A binder for regulatory protein RecX from Thermotoga maritima faces a mixed chemical problem: the target is rich in both acidic and basic side chains, with nonpolar ones scattered among them. Covering such a surface means displacing water from charged groups as well as from greasy ones.

The target sequence is: MDYYQWRKKNRGKKRNLQAKKPLNYALRLLKYRVRFEDELRERLKKQGFADEEVESTITTLKKQGYLDDEKAAYLFALDEMRLKLFGPRVVKMKLKSLGVDEEIIERAIEKALEEIDFHEELKRLKGRFKDRWELRDYLYRRGFDSSLIEEILNKIDGGEE

The starting design is a helical minibinder of 82 residues: QGLGEDDISILLVIIMAMLENPETKKRAKKAAFFFAEDDLTLDEVEAVVKVGLKIFENNEKYKKAIKKLLKKVEKLKKEEAQ

Predicted structure:
Amino acid sequence: MDYYQWRKKNRGKKRNLQAKKPLNYALRLLKYRVRFEDELRERLKKQGFADEEVESTITTLKKQGYLDDEKAAYLFALDEMRLKLFGPRVVKMKLKSLGVDEEIIERAIEKALEEIDFHEELKRLKGRFKDRWELRDYLYRRGFDSSLIEEILNKIDGGEE
Amino acid sequence: QGLGEDDISILLVIIMAMLENPETKKRAKKAAFFFAEDDLTLDEVEAVVKVGLKIFENNEKYKKAIKKLLKKVEKLKKEEAQ
Repeated sequence: MDYYQWRKKNRGKKRNLQAKKPLNYALRLLKYRVRFEDELRERLKKQGFADEEVESTITTLKKQGYLDDEKAAYLFALDEMRLKLFGPRVVKMKLKSLGVDEEIIERAIEKALEEIDFHEELKRLKGRFKDRWELRDYLYRRGFDSSLIEEILNKIDGGEE
Repeated sequence: QGLGEDDISILLVIIMAMLENPETKKRAKKAAFFFAEDDLTLDEVEAVVKVGLKIFENNEKYKKAIKKLLKKVEKLKKEEAQ
């Protein structure tokens, strides 16, 4: 099961998460998707838990292996690029907004790019656009830089029809 | 959420432009956070798109695309309220 299928299956109402122990609330959030330390901290604070309870919960979850920003950022980047077809600039924007350290973000994106073959996904998109220029503009707007776009487009045209 | 891939790409252009402007940066960070959580509501999308109209008022290509997106968001909000 990939990240998006897991996320869709486990997306539910949040009303039953109020006023409980912060650990219980955090564990329910983690069942829906991987979470980042600062992201989870902000969600716990918004629920009204005291700062000391929030930090104790974060510490416990890190000790138990439920929070690992390095691994989570890599898996997030893989799913965002492969399944949603977002490029590195957009993935970086998302991870920064979730509070992930810059160095972790850079490593996660680099590692994900080594694993992903954009060929199959972009092959399906080729027919939706009038020409190569429109597809290039679309990819740029989704966060791909020029060198990556040209690498991908050249693979589609020259390698495997 | 009812928005297509082209709609999402235009929304991203607006958010990225807002992040570069000090007057809209706070709203942009909030929108980016909710977008990253896949939790961005149609009301929030509408607010961002309206700011995009101001930012791109002198760019006819984006202005046209943003107006089209705004109409779609308004339609989706009416359908959601039913």

All structures and outcomes here are computed rather than measured, with each mutation's effect deduced from how a predictive model rates the interface.

The first mutant combines S9D in the binder's helix 1 with F33R in helix 2. The starting design has no reliable placement on RecX, so none of its residues has assignable contacts. Predicted binding is about the same, and neither mutation is kept. The mutant's placement is also uncertain.

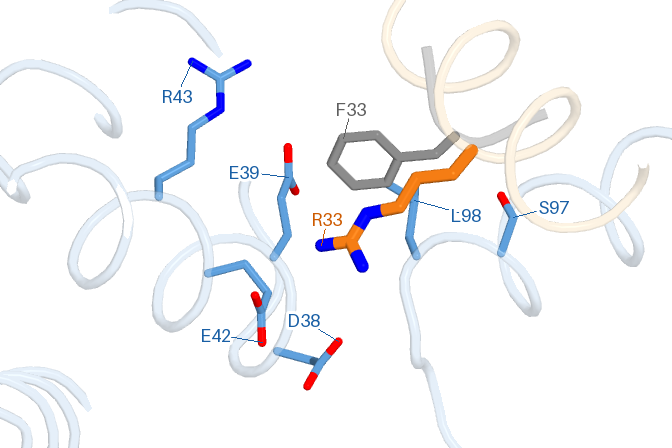
F33R is shown with target D38, E42 and S97, the old side chain in gray, the new one in orange and target residues in blue. Throughout, dashed lines are the polar contacts of just the one model drawn; the discussion ignores those that don't recur across predictions.

L12I and A36E, again made in the starting design, reshape a nonpolar side chain in helix 1 and add an acid to helix 2. The pair is predicted to impair binding and is dropped. No dependable contacts emerge to explain why.

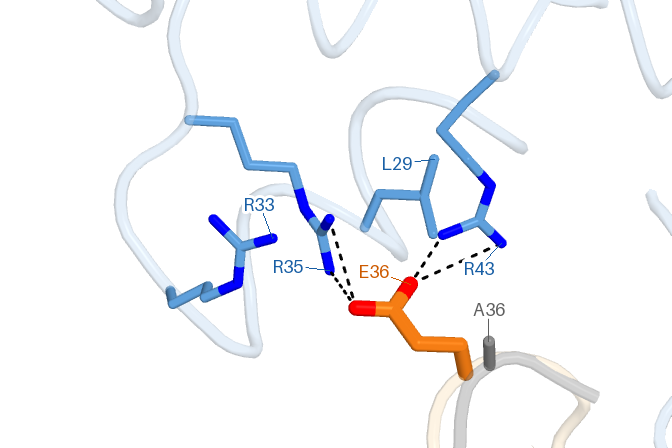
A36E is shown with target L29, R33, R35 and R43, with the old binder laid onto the new pose.

E5A, I10W and A36W remove an acid and add a bulky aromatic ring to each of the first two helices. Predicted binding is weaker, so the starting design stays. The complex remains ill defined, and no single mutation can be blamed.

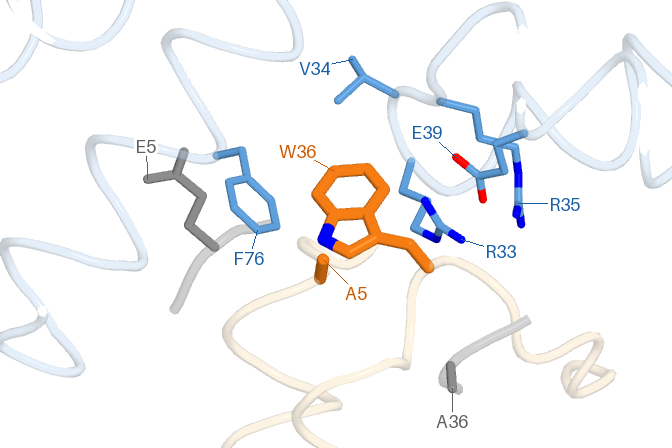
A36W and E5A appear with target R33, R35, E39 and F76, with the old binder superposed on the new pose.

A36Q puts a polar amide in helix 2, while Y62E trades an aromatic ring in helix 4 for an acid. Together they are predicted to impair binding and are discarded. Without a settled placement, the structure offers no reason.

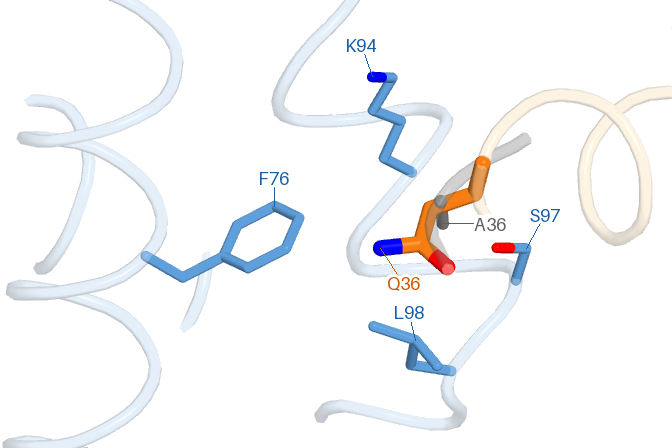
A36Q is drawn with target F76, K94, S97 and L98.

S9D alone replaces a small neutral side chain of the starting design with a charged one. Predicted binding weakens, and serine stays. There are still no trustworthy contacts, but comparison with the first mutant suggests that F33R offsets the cost of this aspartate.

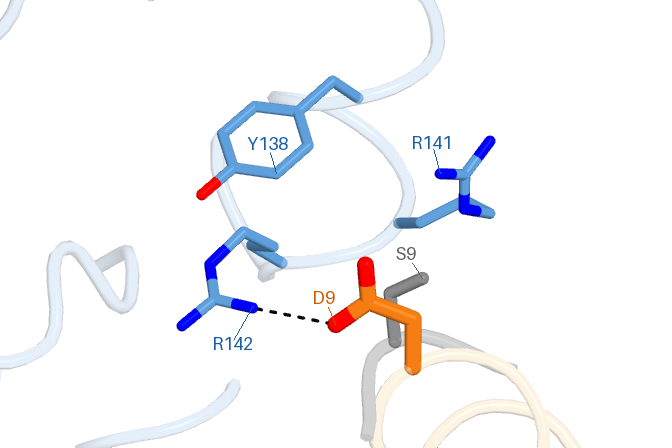
S9D is drawn with target Y138, R141 and R142.

The next mutant pairs E5P with F33R, replacing an acid and an aromatic residue that have no defined partners. Predicted binding is far stronger, and this becomes the best design so far. The binder now takes a definite position: its R33 forms a salt bridge with target D38 and rests against target S97, while the backbone of P5 hydrogen bonds to target R142. Arginine plausibly anchors helix 2 at an acidic patch, as phenylalanine cannot, and proline may steady the start of helix 1. This mutant does not separate the two effects.

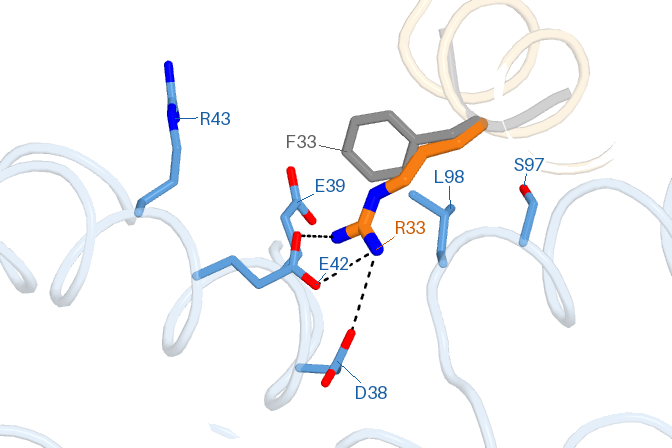
F33R appears with target D38, E39, E42, S97 and L98.

L12A, E37K and D38G come next. Binder L12 lies against target F86 and V90, binder E37 touches target L98 close to the like-charged target E39, and binder D38, in a loop, grazes target K84. The trio is predicted to improve binding slightly and is carried forward. A12 only brushes V90 and G38 has no lasting contact, but binder S9, I15 and M16 now meet target R142, M93 and V90, respectively. K37 keeps the L98 contact. Relief of charge repulsion and a closer fit of helix 1 are both possible reasons.

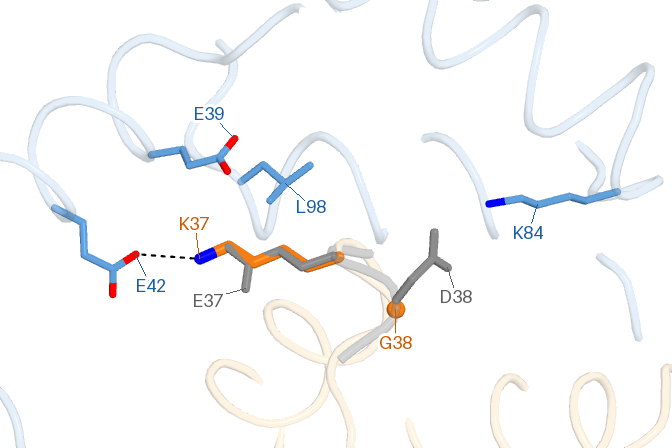
E37K and D38G are shown with target E39, E42, K84 and L98.

P5E, R33F and K37E restore three starting residues. In the best design so far, P5 has its backbone bond to target R142, K37 touches target L98, and binder R33 bridges to target D38 and E42 while hydrogen bonding to the S97 backbone. Predicted binding is far weaker, and the mutant is rejected. The binder loses its defined placement, probably in part because the arginine's polar network is gone.

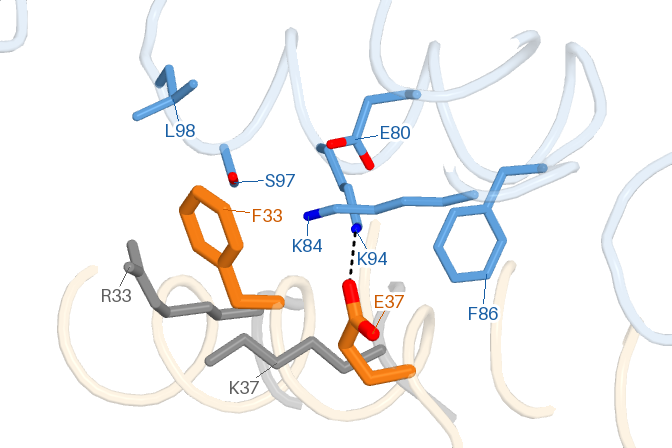
R33F and K37E appear with target K84, F86, K94, S97 and L98, with the old binder laid onto the new pose.

K37L changes only the helix 2 lysine that rests on target L98. It is predicted to improve binding and joins the best design so far. L37 keeps that contact, and binder I10 gains one with target R141. Leucine likely suits a nonpolar neighbor better than either charged residue tried here.

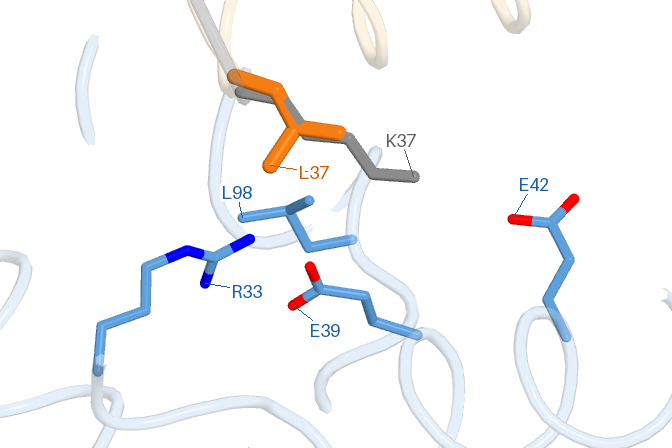
K37L is drawn with target R33, E39, E42 and L98.

I8A and S9D alter adjacent residues in helix 1, where I8 leans on target F86 and S9 both touches and hydrogen bonds to target R141. Predicted binding is essentially unchanged, and the pair is not kept. A8 scarcely reaches F86, while D9 forms a salt bridge with R141. Binder D6 gains a bridge to target R128 and A12 settles on target V90, but I10 loses R141. These gains and losses may cancel.

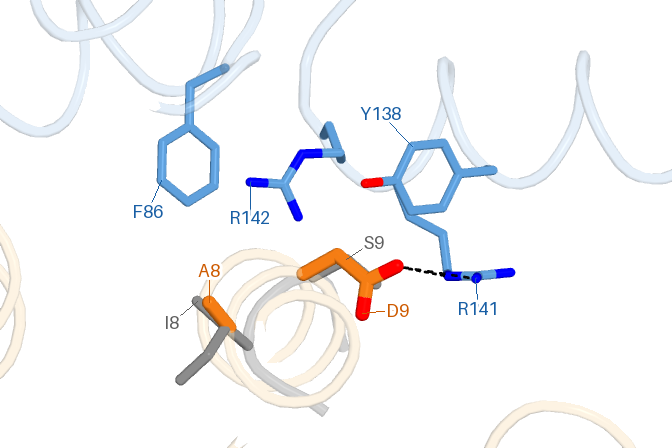
S9D and I8A are shown with target F86, Y138, R141 and R142.

S9D is then made by itself in the best design so far, replacing the same hydroxyl partner of target R141. It is predicted to impair binding greatly and is dropped. D9 bridges to target R141 and R142, yet binder I10 and V13 lose contact with R141, and M16 with target R89. The new ion pairs may come at the expense of packing along helix 1. Since the preceding mutant differs only by I8A, a smaller neighbor perhaps gives the helix room to accommodate aspartate.

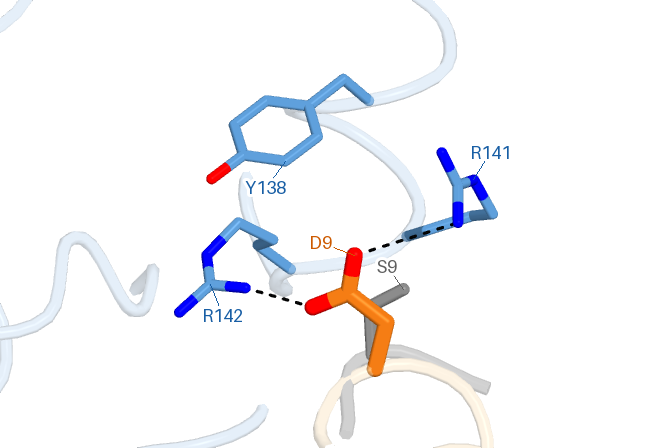
S9D appears with target Y138, R141 and R142.

V51E puts an acid in helix 3, at a valine with no persistent target contact. Predicted binding hardly moves, and valine is retained. E51 finds no partner either, which probably accounts for the indifference. Elsewhere, binder D6 and L37 gain contacts with target R128 and E39, while binder I10 and K61 lose theirs with target R141 and D137.

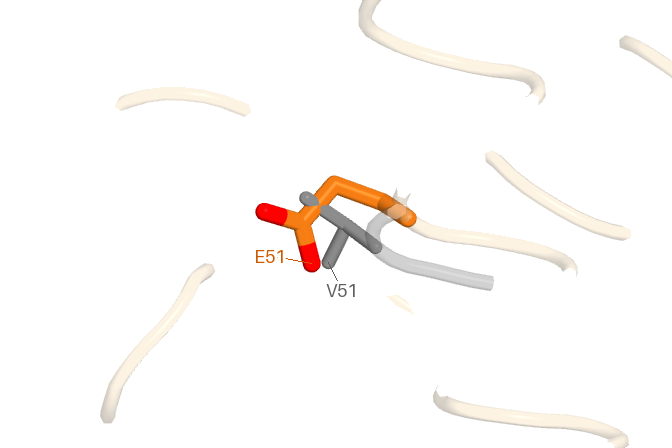
V51E is shown with no target residue near enough to draw.

Another mutant combines S9D with D39E in a loop and E74R in helix 4. Of the old residues, only S9 steadily engages the target, at R141. Predicted binding is much weaker, and none of the three is adopted. D9 pairs with target R142 and binder E39 with target R33, while R74 has no regular partner. Binder I10 and V13 again leave R141, and P5 loses its backbone bond. The resemblance to S9D alone points to the aspartate as the likely cause.

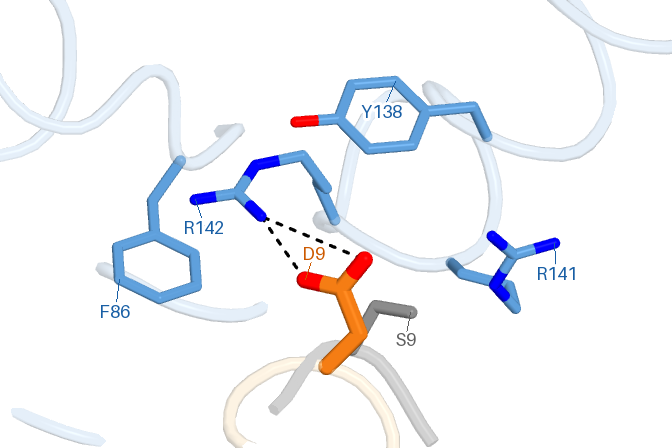
S9D is drawn with target F86, Y138, R141 and R142.

A36E lengthens and charges a helix 2 residue whose methyl group sits against target K94 and L98. The mutation is predicted to impair binding severely, so alanine stays. The binder no longer has a reliable placement. Although K94 could in principle pair with an acid, the space is probably too tight or too nonpolar for glutamate. The earlier mutants with glutamate, tryptophan or glutamine here fit that reading, though each carries other mutations.

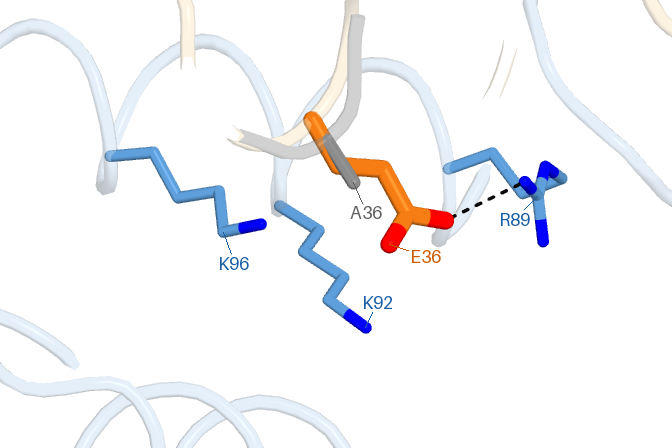
A36E appears with target R89, K92 and K96, with the old binder superposed on the new pose.

P5E returns glutamate to the helix 1 position whose backbone bonds to target R142. Predicted binding stays about level, and proline is kept. E5 preserves the backbone bond, adds a salt bridge with target R128 and hydrogen bonds to target Y138. Binder D6 also reaches R128, but S9 switches its hydrogen bond from R141 to R142, and I10 and Y62 lose R141. Proline thus seems dispensable, which suggests that F33R supplies most of the earlier joint gain.

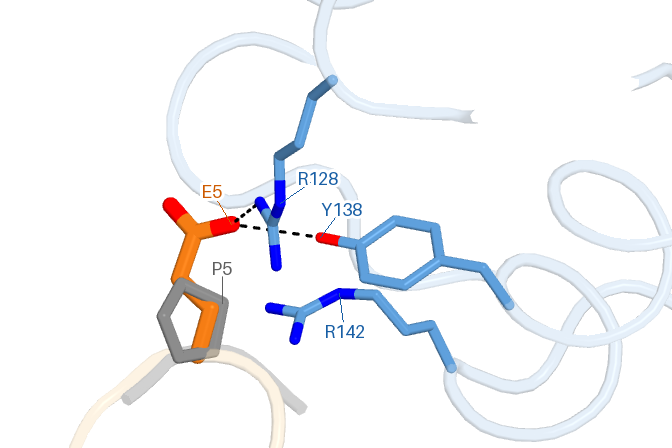
P5E is shown with target R128, Y138 and R142.

The best design overall is the one produced by K37L. It differs from the start by E5P, L12A, F33R, E37L and D38G, and has a confidently modelled interface and far stronger predicted binding.

Its sequence is: QGLGPDDISILAVIIMAMLENPETKKRAKKAARFFALGDLTLDEVEAVVKVGLKIFENNEKYKKAIKKLLKKVEKLKKEEAQ

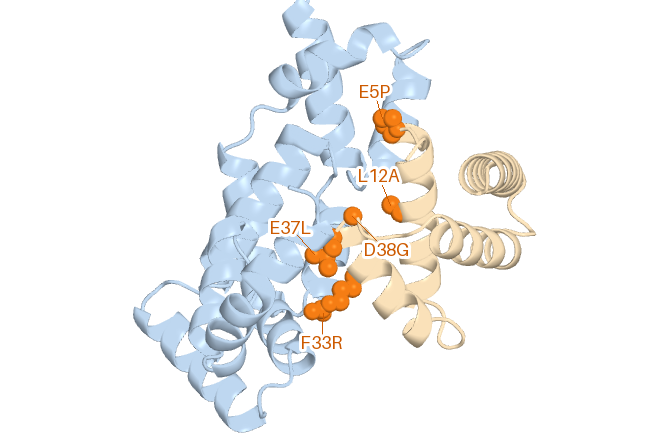
The whole final complex shows the target in pale blue and the binder in pale orange, with side chains that differ from the start as orange spheres.

Against RecX, the predictions favor an interface carried mainly by two binder helices. Helix 2 does best with arginine at 33 to engage target D38, E42 and S97, a small alanine at 36 against target K94 and L98, and nonpolar leucine at 37 beside L98. Binder F35, together with I8, I15 and M16 of helix 1, supplies nonpolar cover for the patch around target F86, V90 and M93. Target R141 is surrounded by the binder's acidic D6, small neutral S9, and I10, V13 and Y62, while binder K61 pairs with target D137. Many of these roles rest on modelled contacts alone.

Binder position 5 accepts proline or glutamate, 12 accommodates alanine, and 51 tolerates an acid. The predictions disfavor phenylalanine at 33, large or charged side chains at 36, and aspartate at 9 while isoleucine occupies 8. An added salt bridge is not expected to strengthen binding here if it costs helix 1 its packing.